Q: The target is a cupin type-2 domain-containing protein: MENELFHFENQNDWEVVGKGVKRQIAVHSPVMMLTKVKFEKGATGELHRHPQTQISYVKSGVFHYVIDDIMHVLHGGDSCIIPSNALHGCECIVAGELIDTFNPVREDFLIK

The starting minibinder is: QKLPPGELSDAERKALLAKVKRLLIKEKVVSENNEVDYERAAEFVDANGKPISKQAERVMGALLMFLILMRPESGVYI

Predicted starting complex, target first:
Amino acid sequence: MENELFHFENQNDWEVVGKGVKRQIAVHSPVMMLTKVKFEKGATGELHRHPQTQISYVKSGVFHYVIDDIMHVLHGGDSCIIPSNALHGCECIVAGELIDTFNPVREDFLIK
Amino acid sequence: QKLPPGELSDAERKALLAKVKRLLIKEKVVSENNEVDYERAAEFVDANGKPISKQAERVMGALLMFLILMRPESGVYI
Repeated sequence: MENELFHFENQNDWEVVGKGVKRQIAVHSPVMMLTKVKFEKGATGELHRHPQTQISYVKSGVFHYVIDDIMHVLHGGDSCIIPSNALHGCECIVAGELIDTFNPVREDFLIK
Repeated sequence: QKLPPGELSDAERKALLAKVKRLLIKEKVVSENNEVDYERAAEFVDANGKPISKQAERVMGALLMFLILMRPESGVYI
């Protein structure tokens, strides 16, 4: 199914991308992308950096989120912005979901 | 060609671990044997787990990075 303009939750296109982590690539264009990431308690977003600016919105759960050397606890409804090439990572404290957007697109997520 | 997503090299991971561990030892949050003193760590956060100061943000950031780096079998790059 094409997801050029619309992506629907019931498309059931979740991919296991790490221990305790599933991802769904929702909508995207060359200039932005939205993904959904489900974490089990204790699962991590590994420390790394990338040129895309990222916003991470906590749909549910509790996350310890670090950007550069600054940590905060984010709950459902909270968000953060990760500047281009800033070091970042997280740990899921209470199982939940992040909605992550990128500007520009994460082409690495689209190439297999 | 774009650079691949920025996984840390082994050298960068080692340097980062040494840096955060030095801070954590100085703050008595982690021992030389990599043991975490969670009672001490709790002094840096309020009842909701929020860091109580700018310095606490940095200490708790160092601790989170330490815990992630000490777990090589890990999750996802997001």

A: All structures and changes in binding here are computed predictions, not measurements.

Q: How does the binder mutation Glu73Arg affect binding?

A: Predicted binding improves, and this variant becomes the working design. In its loop, Glu73 has no stable target contact, whereas arginine grazes the target's Glu46. Reversing the charge near that acid may help, though nearby binder contacts also shift.

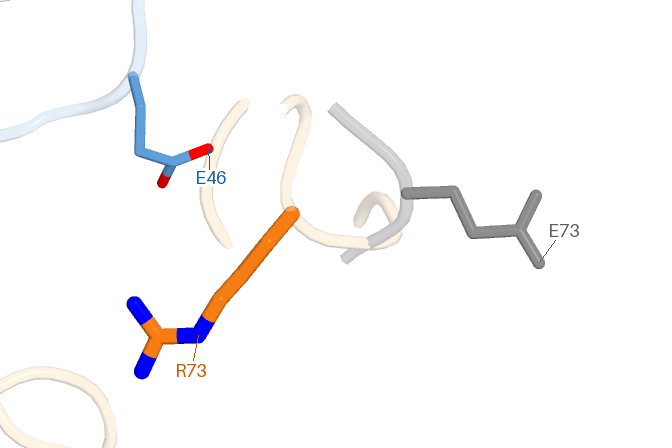
Glu73Arg beside target Glu46, with the old side chain gray, the new one orange and the target blue. In every panel, a dashed line is a polar contact in that particular model; the text follows the consensus of the predictions, so the two can differ.

Q: Does Val76Leu bring stronger binding than the working design's?

A: No, modelled binding weakens sharply, so valine stays. This loop residue lies against the target's Val17, Gly18 and Val21. Leucine trades Gly18 for Phe39 and Gly45 and keeps the backbone hydrogen bond to target Glu46. It reaches further, but may be too large to sit comfortably.

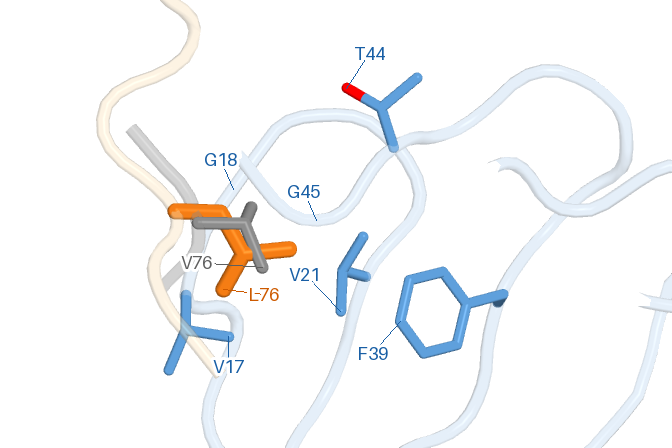
Val76Leu among target Val17, Gly18, Val21, Phe39 and Gly45.

Q: What is the impact of Glu57Tyr on binding strength?

A: Computed strength falls steeply, and the mutation is dropped. On the binder's third helix, both residues touch the target's Ile70 and His72 and form a backbone hydrogen bond with its Met71. Tyrosine loses a hydrogen bond to His72, although the trouble may instead be its bulky ring.

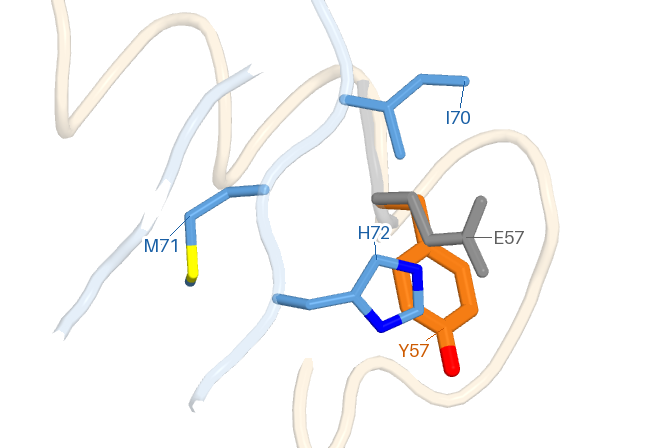
Glu57Tyr with target Ile70, Met71 and His72.

Q: What effect does Leu64Ile have?

A: Binding is predicted to suffer greatly, so leucine remains. From the third helix it rests on the target's strand residues His64, Tyr65, Val66 and Met71. Isoleucine loses Tyr65, suggesting that a side chain branched nearer the backbone fits this surface poorly.

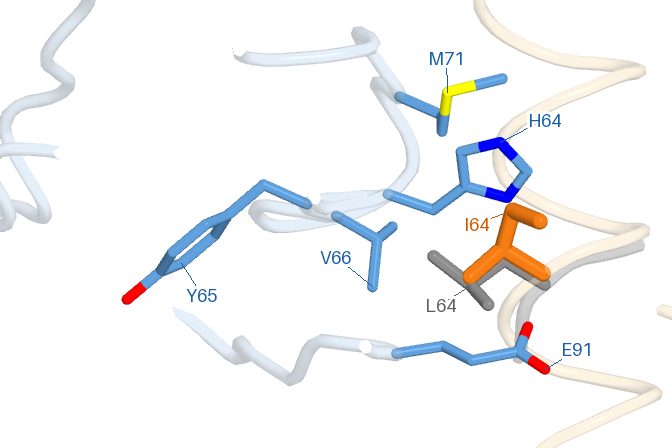
Leu64Ile against target His64, Tyr65, Val66 and Met71.

Q: Does Met65Asp strengthen binding?

A: No, predicted binding roughly matches the working design, which keeps methionine. This third-helix residue touches the target's Leu47, Val66 and Asp69; aspartate retains only Leu47 and puts a like charge near Asp69. Meanwhile, Asp69 switches its salt bridge from binder Arg58 to binder Lys19, which might offset the cost.

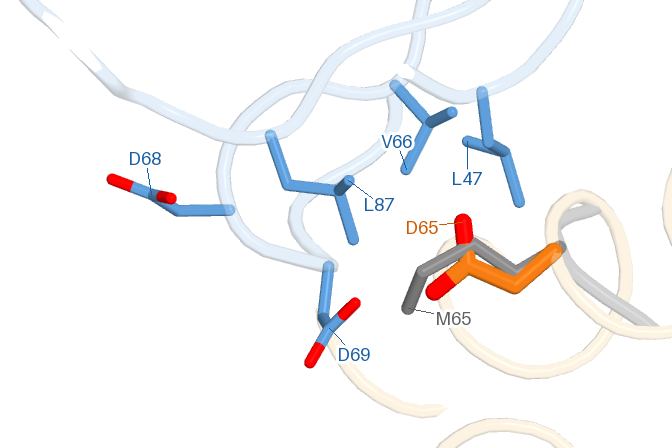
Met65Asp near target Leu47, Val66 and Asp69.

Q: What does Lys50Gln do to binding strength?

A: Modelled strength increases, and the mutation is carried forward. Lysine makes no lasting contact from this loop, while glutamine lies against the target's Val73 and hydrogen-bonds to its backbone. An amide can both donate and accept hydrogen bonds, which probably suits an exposed strand.

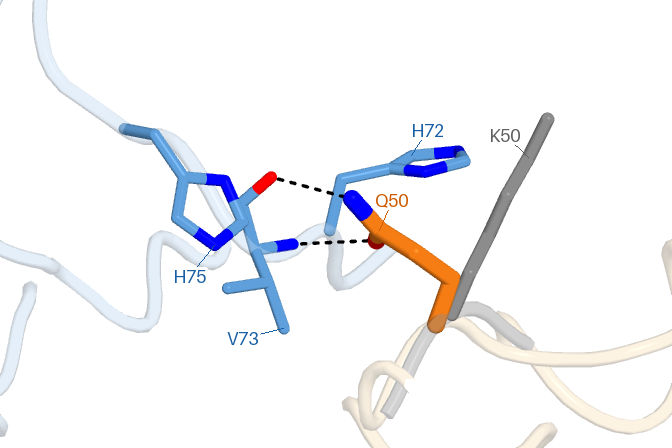
Lys50Gln beside target His72, Val73 and His75.

Q: How does binding respond to Met60Ile?

A: It suffers badly in the prediction, so methionine stays. Both residues touch the target's Met71 from the third helix. Elsewhere, binder Tyr77 gains a hydrogen bond to target Arg23, and binder Arg71 loses one to target Gly42. These contacts do not explain so large a loss; methionine's flexibility may matter.

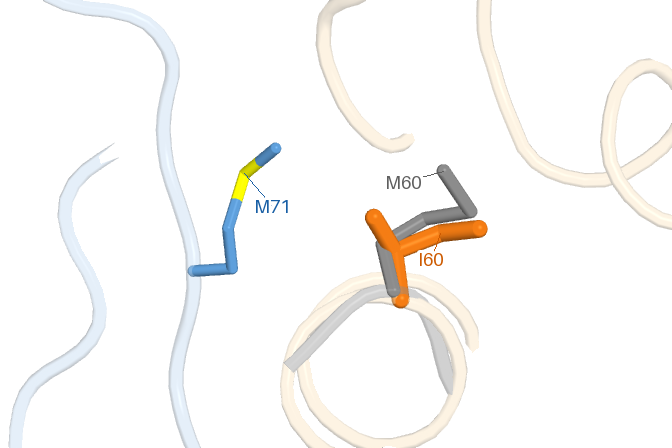
Met60Ile next to target Met71.

Q: Is binding stronger with Lys19Arg?

A: Yes, stronger binding is predicted, and Arg19 joins the working design. Lysine on the first helix has no regular partner, but arginine forms a salt bridge with the target's Asp69, which parts from binder Arg58. Arginine's longer reach and broad charged group plausibly suit this loop acid.

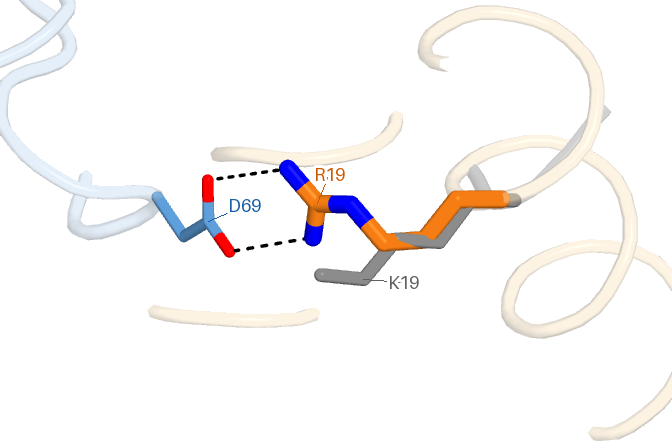
Lys19Arg with target Asp69.

Q: How does Leu64Tyr change binding strength?

A: Computed strength drops sharply, and the variant is set aside. Leucine covers the target's His64, Tyr65 and Val66, whereas tyrosine keeps only His64. Binder Arg71 also loses its hydrogen bond to target Gly42. The ring seems unable to settle where leucine does.

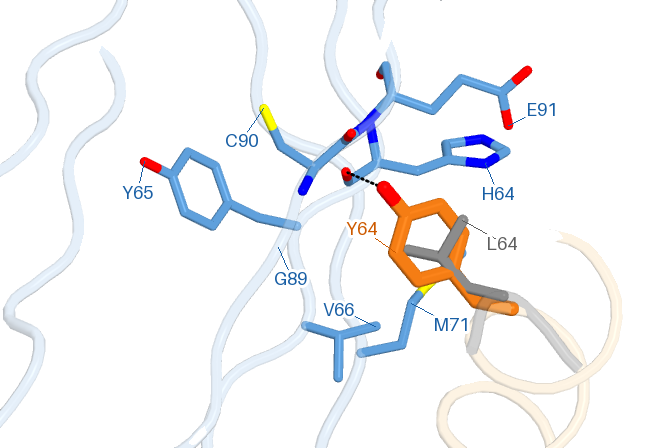
Leu64Tyr facing target His64, Tyr65 and Val66.

Q: What is the effect of Met65Val?

A: Predicted binding suffers, so methionine is retained. Valine still touches the target's Leu47 and Val66 but no longer reaches Asp69. Lost packing alone cannot explain this, since aspartate loses more and is tolerated. Valine's branching may sit awkwardly in this helix.

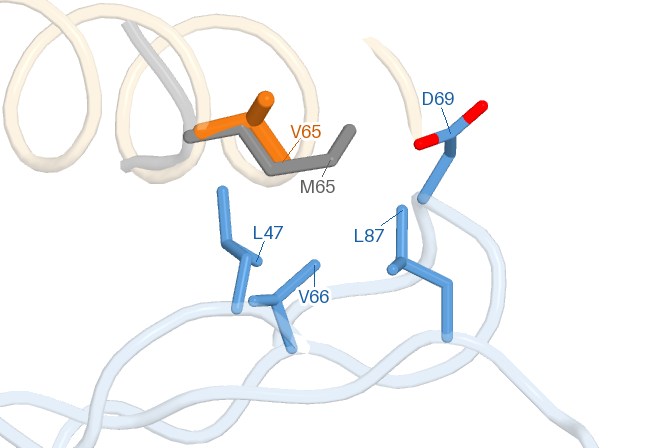
Met65Val near target Leu47, Val66 and Asp69.

Q: Does Gln55Lys make binding stronger?

A: No, modelled binding is about level, and glutamine stays. Neither residue engages the target consistently from this third-helix position. Binder Arg58 regains its salt bridge to target Asp69, while binder Tyr77 loses its hydrogen bond to target Arg23.

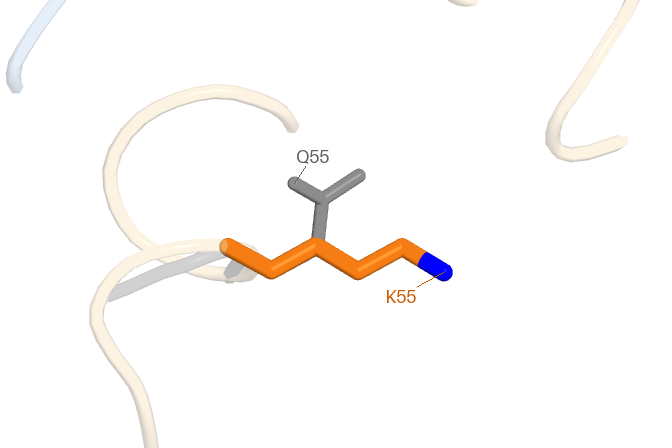
Gln55Lys, with no target residue close enough to be drawn.

Q: What impact does Val76Ala have?

A: Expected binding strength is essentially unaffected, and the working design keeps valine. Alanine gives up the target's Gly18 but preserves contact with Val17 and Val21 and the backbone bond to Glu46. Binder Ser74 adds a backbone bond to target Lys19. The site apparently accepts a smaller side chain more readily than a larger one.

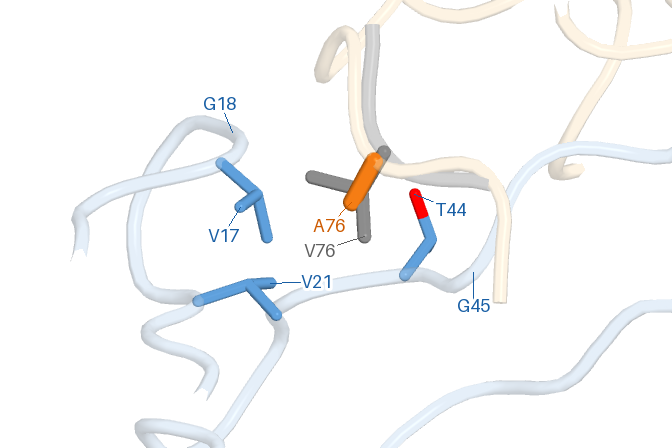
Val76Ala among target Val17, Gly18 and Val21.

Q: How does Ile68Val affect binding?

A: Binding is computed to worsen, so isoleucine remains. It meets the target's Leu47 from the third helix; valine keeps that contact and adds Glu46. The contacts leave the loss unexplained, though the smaller side chain may bury less nonpolar surface.

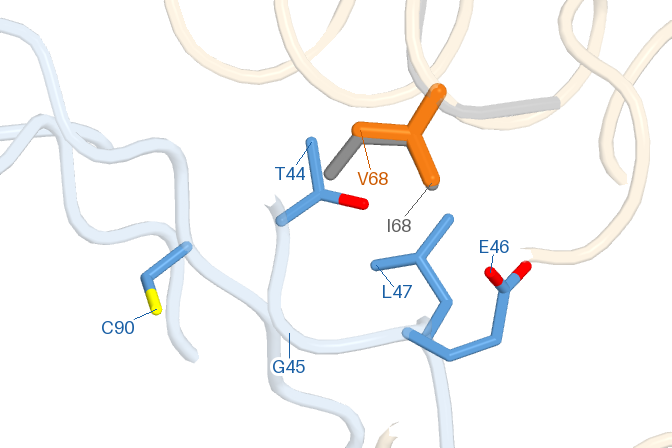
Ile68Val beside target Glu46 and Leu47.

Q: Does Glu57Gln improve on the working design?

A: No, predicted binding is much the same, and glutamate is kept. Glutamine preserves the packing against target Ile70 and His72 and the backbone bond to Met71, but lacks the hydrogen bond to His72. That bond and the negative charge therefore both appear dispensable.

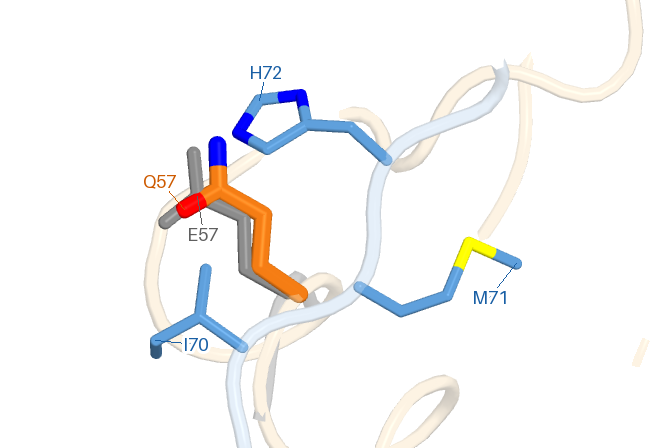
Glu57Gln with target Ile70, Met71 and His72.

Q: What happens to binding strength with Leu16Ile?

A: Modelled strength hardly changes, so leucine stays. Either residue on the first helix touches the target's Leu87, suggesting that this nonpolar contact tolerates both shapes. Elsewhere, binder Leu8 picks up target His48, and binder Ile68 loses target Leu47.

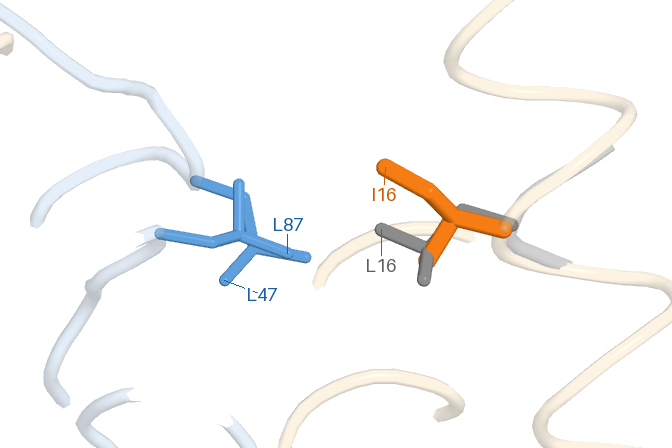
Leu16Ile near target Leu47 and Leu87.

Q: And the effect of Arg19Pro?

A: Predicted binding suffers, and arginine remains. Proline loses the salt bridge to the target's Asp69, and binder Arg58 takes it over, apparently without making up the difference. Lacking a backbone amide hydrogen, proline may also disturb the first helix.

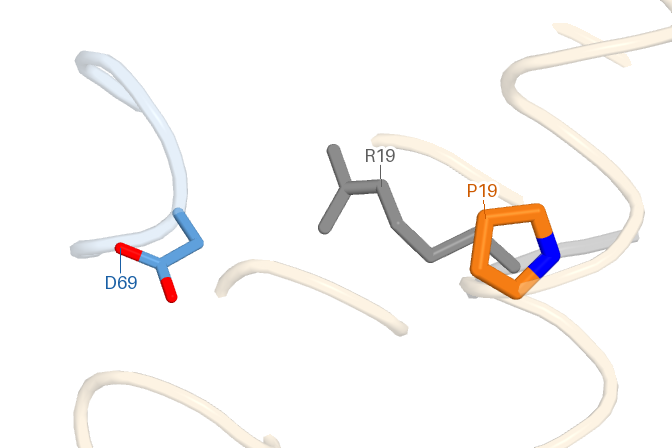
Arg19Pro with target Asp69.

Q: Does Glu57Phe give stronger binding?

A: No, computed binding weakens, so glutamate stays. Phenylalanine keeps the contacts with target Ile70 and His72 and the backbone bond to Met71, but not the hydrogen bond to His72. Glutamine loses that bond harmlessly, so aromatic bulk is the likelier cause, as with tyrosine.

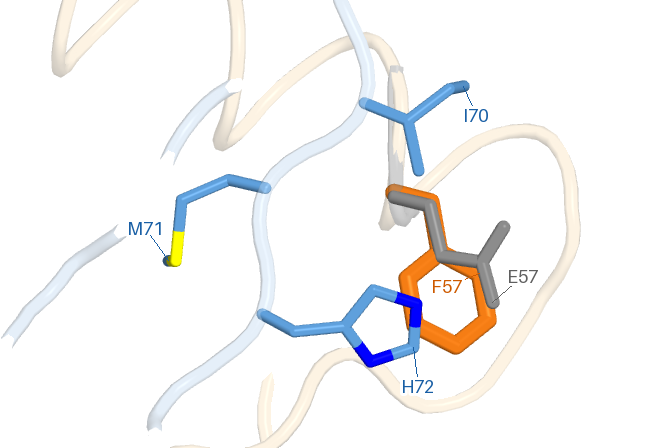
Glu57Phe beside target Ile70, Met71 and His72.

Q: Which variant is best overall?

A: The one combining Glu73Arg, Lys50Gln and Lys19Arg, which has a confidently modelled interface and is predicted to bind far better than the start: QKLPPGELSDAERKALLARVKRLLIKEKVVSENNEVDYERAAEFVDANGQPISKQAERVMGALLMFLILMRPRSGVYI

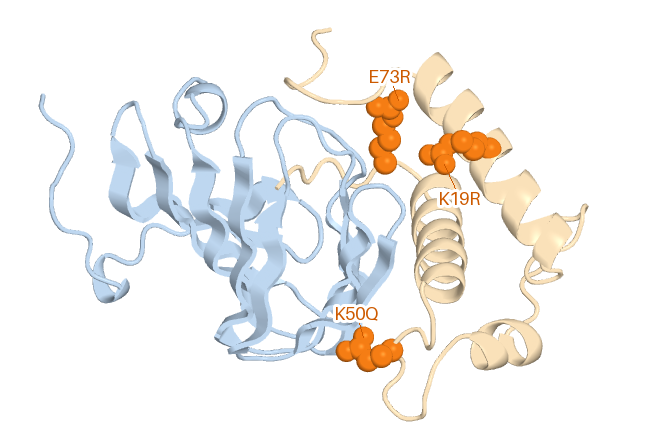
The final complex, with the target pale blue, the binder pale orange and the side chains that differ from the start as orange spheres.

Q: What does this target want from a binder?

A: The predictions favor closely fitted nonpolar side chains on the binder's third helix: Met60 against target Met71, Leu64 across target His64 to Val66, and Ile68 on target Leu47. Even conservative replacements cost predicted binding, heavily so with isoleucine at 60 or 64. Around that core, they favor Arg19 and Arg73 near the target's acidic Asp69 and Glu46, respectively, and Gln50 at the backbone of target Val73.

Binder position 76 appears to need a small residue, valine or alanine. Position 57 accepts glutamate or glutamine, and 65 methionine or aspartate, while the swaps at 16 and 55 make little difference. The predictions argue against aromatic rings at 57, tyrosine at 64, valine at 65 or 68, leucine at 76 and proline at 19.